Designing a minibinder against a DUF6438 protein from Croceimicrobium

The target was a DUF6438 domain-containing protein from Croceimicrobium, possibly just one domain of it, and the site lay along one of its beta strands and the adjoining loops.

This was the target's sequence: MKRLIPFSFLLLSLGACSPPTEMYNYISEDNESWSFDWESKGCMGTCAIYRARMDGNILRFRGMRNTQFQGDTLIANQKAFNDSLAMQLQQLKFMGLDSLYQVDESADGPQYVYRFQYRGKDGNFDKKVRSIQNEPKELVELRRWLNKQLQKKGLL

The starting design was a minibinder of 63 residues: NEVTIRAQRDERGRMKARATATNASGRSVTIDIEGNLTESDLERLAEALLRALDREDARRERQ

Backbone model:
């Protein structure tokens, strides 16, 4: 049996000697920033009622009803979550979605509100999407992913 | 390194918060605070704790 032993330690361990990271006021080199808010307004039952926000690698959560934690949570240093969220918002083309997804004004299902805000040298953008019914499959997939992240953190 | 702050307000609006700072090895310390705290206060606390963890990591690597 021939042994192939790759001794490549990708051990470019840099961050350990880095200067302190300022998580609250993270600003990209081009002075660009974005945030994403998502909210479950609840329904007539056991739907969760909460608000969440990712802003500058900081996750904020406010659980109001039918969540694992009721109250305010702030979790800092959430780069992996932030990067994954940014990628999904780009792939979904969130800025191109409708502002409202509803089929019937008498609909009684859970309501979700999403808001993307961007400030940069190419302009400021503020996009809000309210979803009650008939939302794109990709938005459903984003919401399911977001819910799993909140559940893993003991919030939802 | 991660800092999590969980907070709840009582009936009078006073905030009780628990901050947990966890280093890369998984070791954690927990701080309880209460008073007339704002969300901005919690952000400053989380930032300060994260900086302290980063400084401790740098110190250990010099040993």
């Amino acid at each position: 049996m021939k042994r192939l032993i790759p001794f490549s330690f990708l051990l470019l361990s840099l961050g350990a000697c880095s200067p302190p990271t300022e998580m609250y006021n993270y600003i990209s080199e081009d002075n660009e920033s974005w945030s994403f808010d998502w909210e479950s307004k609840g329904c007539m039952g056991t739907c969760a009622i909460y608000r969440a926000r990712m802003d500058g690698n900081i996750l904020r959560f406010r659980g109001m009803r039918n969540t694992q934690f009721q109250g305010d949570t702030l979790i800092a240093n959430q780069k992996a979550f932030n990067d994954s969220l940014a990628m999904q918002l780009q792939q979904l083309k969130f800025m191109g979605l409708d502002s409202l997804y509803q089929v019937d004004e008498s609909a009684d299902g859970p309501q979700y509100v999403y808001r993307f805000q961007y400030r940069g040298k190419d302009g400021n953008f503020d996009k809000k999407v309210r979803s009650i019914q008939n939302e794109p499959k990709e938005l459903v997939e984003l919401r399911r992913w977001l819910n799993k992240q909140l559940q893993k953190k003991g919030l939802l | 390194n991660e800092v999590t702050i969980r907070a709840q307000r009582d009936e009078r609006g006073r905030m009780k918060a628990r901050a947990t700072a966890t280093n890369a090895s998984g070791r954690s310390v927990t701080i309880d605070i209460e008073g007339n705290l704002t969300e901005s206060d919690l952000e400053r606390l989380a930032e300060a704790l994260l900086r302290a963890l980063d400084r401790e990591d740098a110190r250990r690597e010099r040993q």

Every structure and outcome here came from computation, so the effects on binding are plausible estimates and not measurements.

The target's strand ran from Gly71 to Ala76, with Phe69 and Gln70 before it, Asn77 and Gln78 after it, and Arg60, Lys153 and Leu155 nearby. The binder laid its first strand alongside, its Val3, Ile5 and Ala7 making backbone hydrogen bonds with the target's Ala76, Leu74 and Asp72. The binder's helix added salt bridges and some packing. Each variant was made from the best design so far, the incumbent, and compared with it.

The first variant changed Leu42 to Gln in the binder's helix, which was predicted to be harmful. Leu42 had only grazed the target's Leu74, yet with glutamine the binder could not be placed with confidence. A polar amide may have been a poor substitute at a spot that needed a hydrophobic side chain.

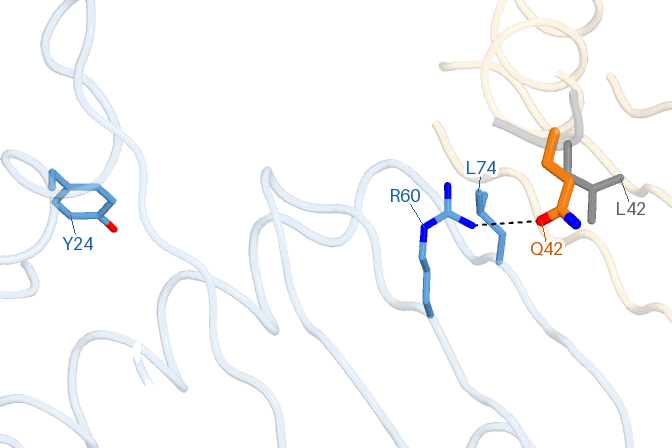
Binder Leu42 to Gln, with the old side chain in gray, the new one in orange, and the target's Tyr24, Arg60 and Leu74 in blue. Only one of the repeated predictions is pictured each time, with dashes for its possible hydrogen bonds; a bond that most other predictions lack is treated as absent in the text.

Mutating the binder's Leu42 to Phe lowered the predicted affinity. The light touch on target Leu74 gave way to an uncertain binding mode. Phenylalanine is hydrophobic too, so that property alone seemed insufficient, and its large, flat ring may not have fitted.

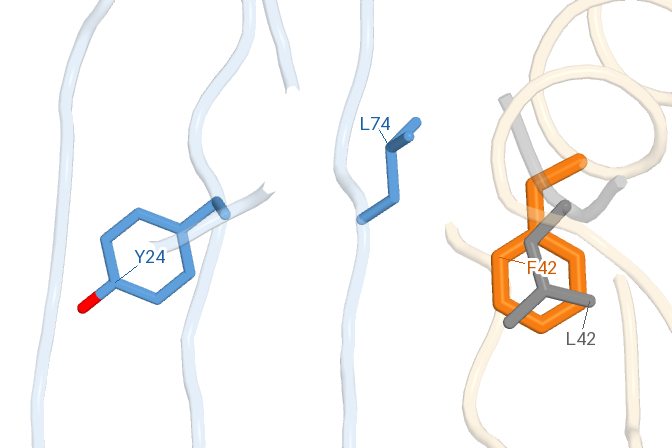
Binder Leu42 to Phe, beside the target's Tyr24 and Leu74.

Thr4 to Phe in the binder's first strand, together with Arg44 to Ala in its helix, was predicted to be harmless but no help. Threonine had rested against the target's Ile75, and the ring reached Thr73 as well, while position 44 had no lasting contact in either form. The broader packing brought the pair no net gain, and the starting design stayed.

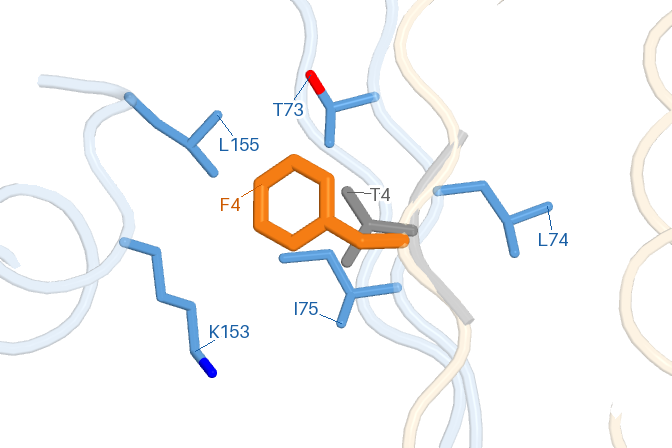
Binder Thr4 to Phe, with target residues including Thr73, Ile75 and Lys153.

With Leu42 to Ala, the binder was far less likely to bind, by the model. Most of the side chain that had brushed target Leu74 was gone, and no reliable complex emerged. So slight a contact hardly explained so large a loss, and perhaps the leucine also helped seat the helix against the binder's own strands.

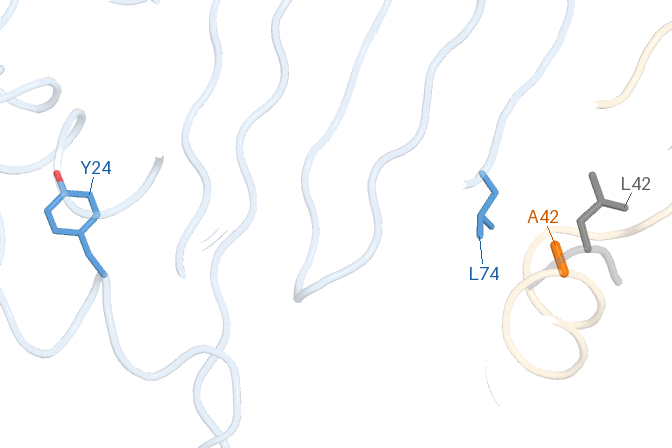
Binder Leu42 to Ala, near the target's Tyr24 and Leu74.

Next came Ala7 to Ser in the binder's first strand, and the modelled interface improved. Both residues made the same backbone hydrogen bond with target Asp72. The binder shifted on the target, and its Gln8 stopped packing against target Phe69. A small polar residue may have suited the surroundings of an aspartate, but the contacts did not account for the gain. This variant became the incumbent.

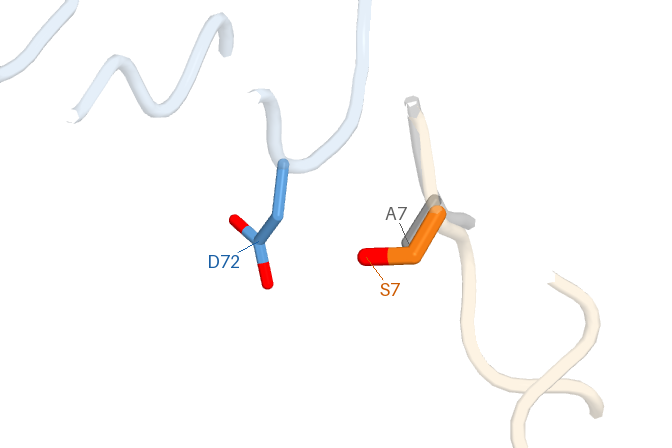
Binder Ala7 to Ser, next to the target's Asp72.

Asn1 to Met at the binder's tip, combined with Arg60 to Glu in its helix, gave a lower predicted affinity. Methionine kept the backbone hydrogen bond to target Asn77, and the binder's position 60 had no stable hold on the target before or after. The binder moved, bringing its Leu50 against target Ala76. None of this explained the loss or singled out either mutation, and both were dropped.

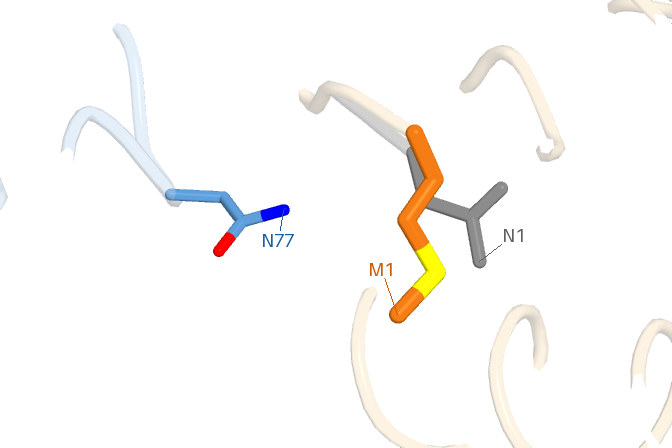
Binder Asn1 to Met, with the target's Asn77.

When the binder's helix took both Glu39 to Gln and Ala46 to Asp, the modelled interface deteriorated sharply. Glu39 had sat near the like charge of target Asp72, and Ala46 had just reached target Leu74 and Ala76. The variant had no dependable placement. Removing a repulsion would ordinarily help, which cast suspicion on the new charge beside two hydrophobic residues, although the effects were not separated.

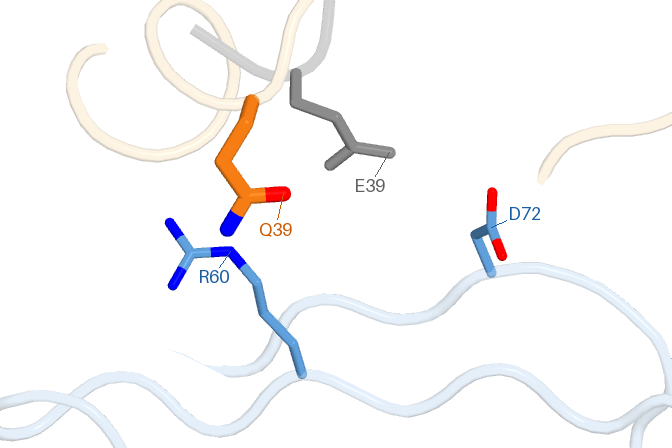
Binder Glu39 to Gln, with the variant laid onto the earlier design's pose near the target's Arg60 and Asp72.

Arg6 to His in the binder's first strand, with Ser40 to Ala in its helix, was predicted to be very helpful. Arginine had packed against the target's Phe69 and Thr73 and hydrogen bonded to the backbone of its Lys153. Histidine kept the packing and bonded to Thr73 instead, while position 40 made no regular contact either way. A compact ring has less flexibility to lose on binding, and alanine favors helices, so either mutation could have contributed. Both joined Ser7 in the new incumbent.

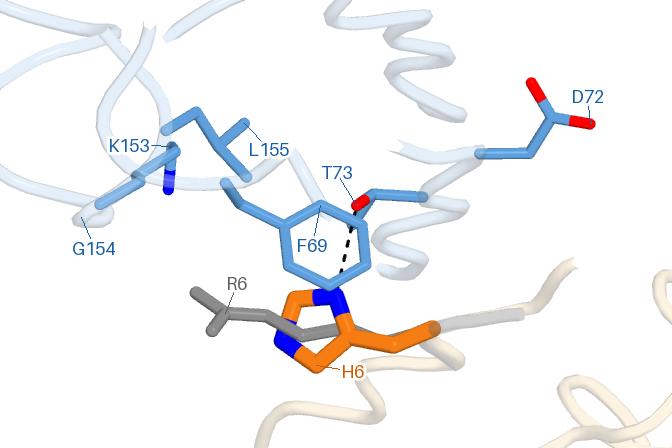
Binder Arg6 to His, among target residues including Phe69, Thr73 and Lys153.

Ala24 to Pro, in a loop of the binder, made binding less likely, by the model. Neither residue engaged the target consistently, so the contacts offered no reason. Proline restricts the backbone and may have strained the loop.

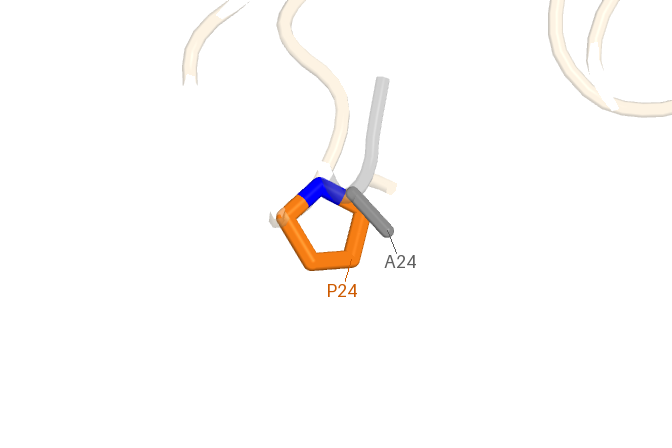
Binder Ala24 to Pro, with no target residue close enough to be drawn.

After Glu2 to Asp in the binder's first strand, predicted affinity was much lower. Glutamate had lain against the target's Ile75, hydrogen bonded to its Gln78 and formed a salt bridge with its Lys153. Aspartate merely skimmed Ile75, Ala76 and Gln78. The charge was unchanged, but a side chain one carbon shorter apparently could not carry it far enough.

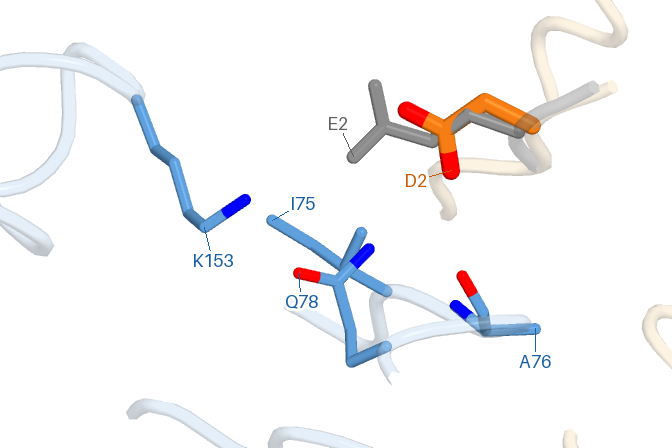
Binder Glu2 to Asp, with the target's Ile75, Ala76, Gln78 and Lys153.

The same shortening in the binder's helix, Glu39 to Asp, left predicted affinity about where it was. The close approach to the negative charge of target Asp72 disappeared, but aspartate found no steady partner in return. That repulsion had probably cost little, and the incumbent kept its glutamate.

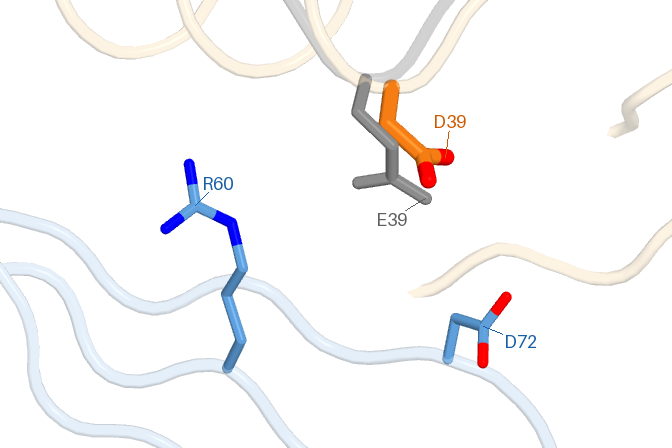
Binder Glu39 to Asp, with the target's Arg60 and Asp72.

Near the end of the binder's helix, Arg62 to Ala was predicted to be harmless. Neither side chain held on to the target, which fitted the lack of effect, and the mutation was not adopted.

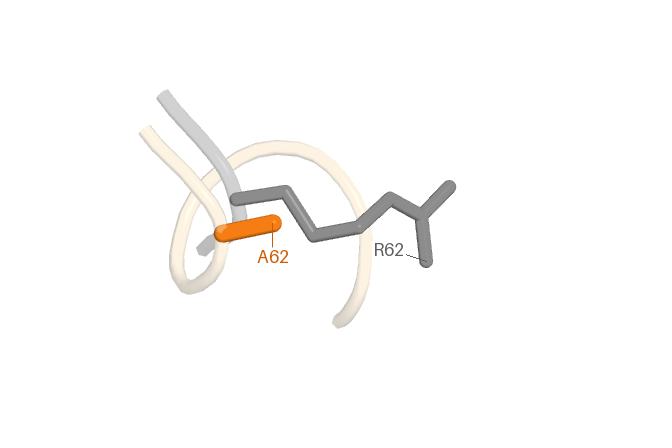
Binder Arg62 to Ala, with no target residue near enough to appear.

Changing both Ser7 to Arg and Gln8 to Ala in the binder's first strand made it much less likely to bind, by the model. Ser7 had paired with the backbone of target Asp72, and Gln8 had hydrogen bonded to the backbone of target Gln70. Afterward, the prediction settled on no convincing arrangement. Arginine may have crowded the paired strands, alanine may have given up a useful bond, or both.

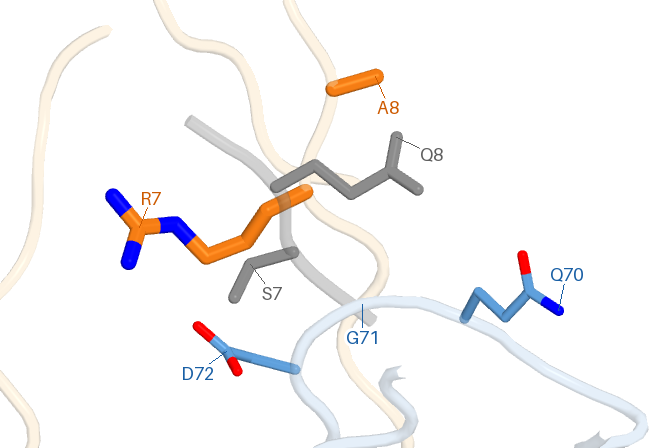
Binder Ser7 to Arg and Gln8 to Ala, with the variant laid onto the earlier design's pose beside the target's Gln70, Gly71 and Asp72.

Leu42 to Val in the binder's helix was predicted to be very harmful. Leucine had lightly met target Leu74, whereas valine left the binder's position in doubt. Alanine and valine, both shorter than leucine, had now each cost a great deal, and glutamine and phenylalanine had also lost ground. The position seemed to need leucine's particular reach and shape along with its hydrophobicity.

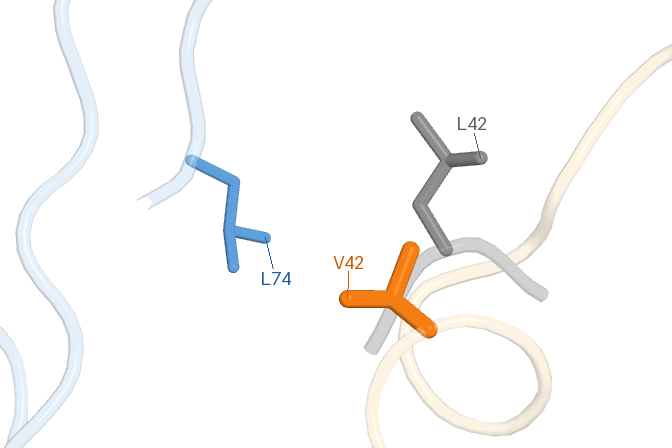
Binder Leu42 to Val, beside the target's Leu74.

With the binder's His6 changed to Lys, the modelled interface deteriorated. Lysine still leaned on the target's Phe69 and Thr73, but the hydrogen bond to Thr73 was missing. This single mutation suggested that histidine offered more than packing, probably by holding a polar atom where the threonine could use it.

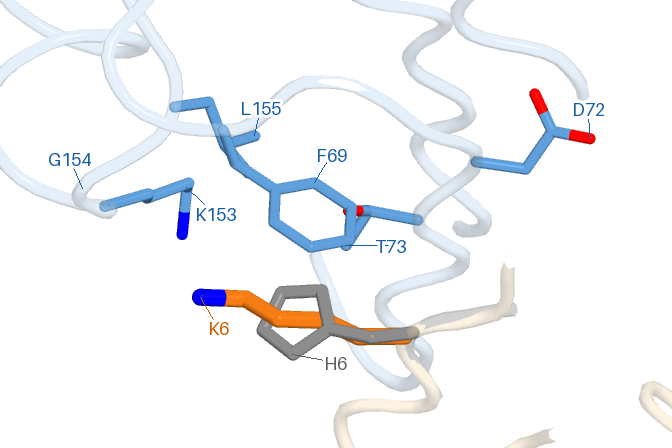
Binder His6 to Lys, with target residues including Phe69, Asp72 and Thr73.

Leu50 to Phe, farther along the binder's helix, lowered the predicted affinity greatly. Leucine had nestled against the target's Ala76 and Asn77, and with phenylalanine there was no trustworthy model of the complex. The rigid ring was presumably too bulky for the space between the helix and the target.

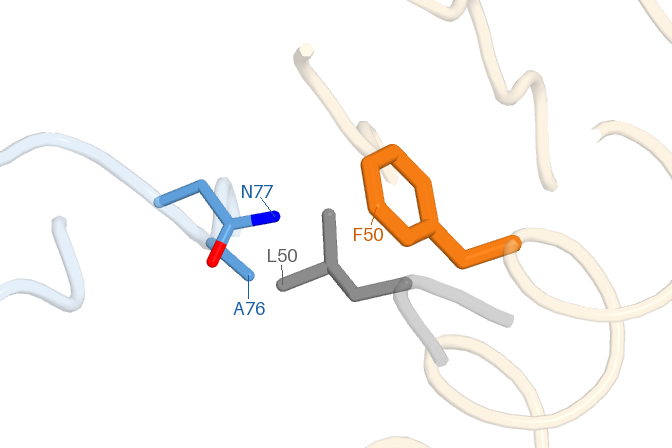
Binder Leu50 to Phe, near the target's Ala76 and Asn77.

In the binder's first strand, Val3 to Phe made the modelled interface deteriorate severely. Valine had been hydrogen bonded, backbone to backbone, with target Ala76, and the variant could not be positioned reliably. Phenylalanine has the same backbone groups, so the likelier trouble was a large side chain keeping the strands apart.

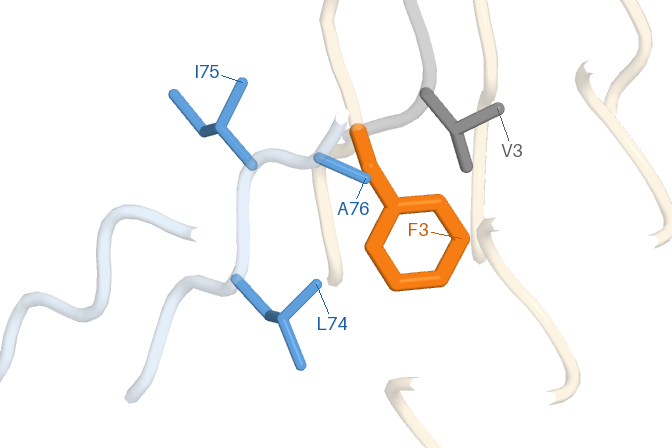
Binder Val3 to Phe, with the variant laid onto the earlier design's pose by the target's Leu74, Ile75 and Ala76.

In the binder's second strand, Ala17 to Val raised the predicted affinity. Neither residue made a persistent contact with the target, but the binder settled differently. Its Gln8 packed against target Phe69 again, and its Glu39 was no longer close to target Asp72. Valine favors beta strands and may have firmed up the binder's fold, helping the interface indirectly. Val17 was carried forward.

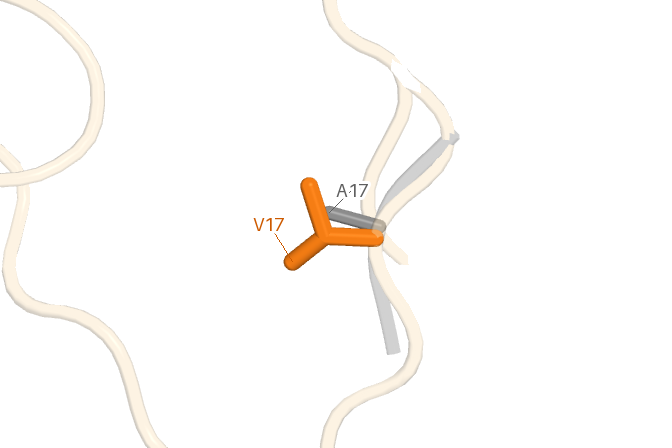
Binder Ala17 to Val, with the old binder laid onto the new pose and no target residue close enough to be drawn.

On its own, the binder's Asn1 to Met left binding about as likely as before, by the model. The backbone hydrogen bond to target Asn77 survived, and a shift brought the binder's Leu50 against target Ala76. This hinted that the binder's Arg60 to Glu had caused the earlier pair's loss, though the incumbent had changed in between. Asn1 stayed.

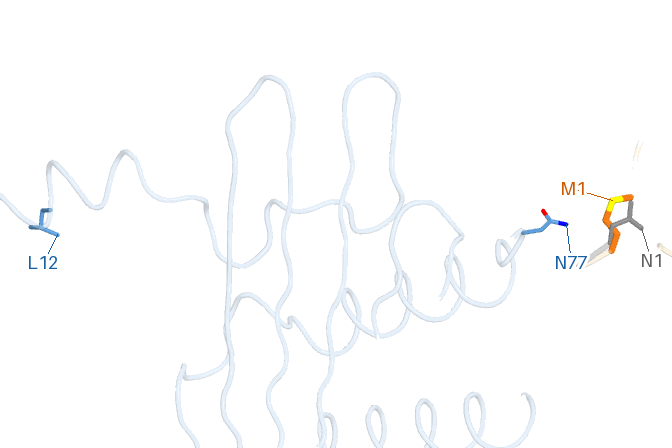
Binder Asn1 to Met, with the target's Leu12 and Asn77.

The best design overall therefore carried Arg6 to His, Ala7 to Ser, Ala17 to Val and Ser40 to Ala. Its interface was modelled with confidence, and it was predicted to be far more likely to bind than the starting design.

This was its sequence: NEVTIHSQRDERGRMKVRATATNASGRSVTIDIEGNLTEADLERLAEALLRALDREDARRERQ

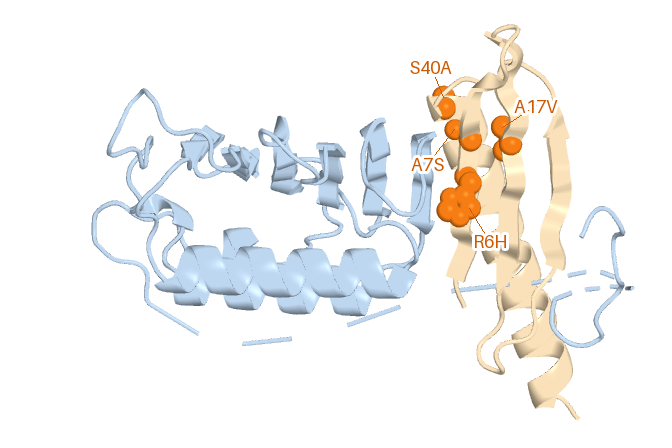
The whole final complex, with the target in pale blue, the binder in pale orange and the side chains that differ from the start as orange spheres.

What the predictions favored against this target was a binder strand paired with the target's own, with binder positions 3, 5 and 7 bonding to the backbone of Ala76, Leu74 and Asp72. Along that strand they favored a glutamate at 2, long enough to reach target Gln78 and Lys153, a compact valine at 3, and a histidine at 6 that both packed and hydrogen bonded at target Thr73. A small serine suited position 7, next to a Gln8 that met target Phe69 and Gln70.

Beyond that strand, the predictions favored leucines at binder positions 42 and 50 and a supporting valine at 17. The best design also kept a small alanine at 46, and glutamates at 39 and 43 that formed salt bridges with target Arg60. The changes to avoid, by the model, were shortening positions 2 or 42, making 42 polar, placing aromatic rings at 3, 42 or 50, and putting proline at 24. Arginine at 7, alanine at 8, aspartate at 46 and glutamate at 60 were also suspect, though each was seen only alongside another mutation.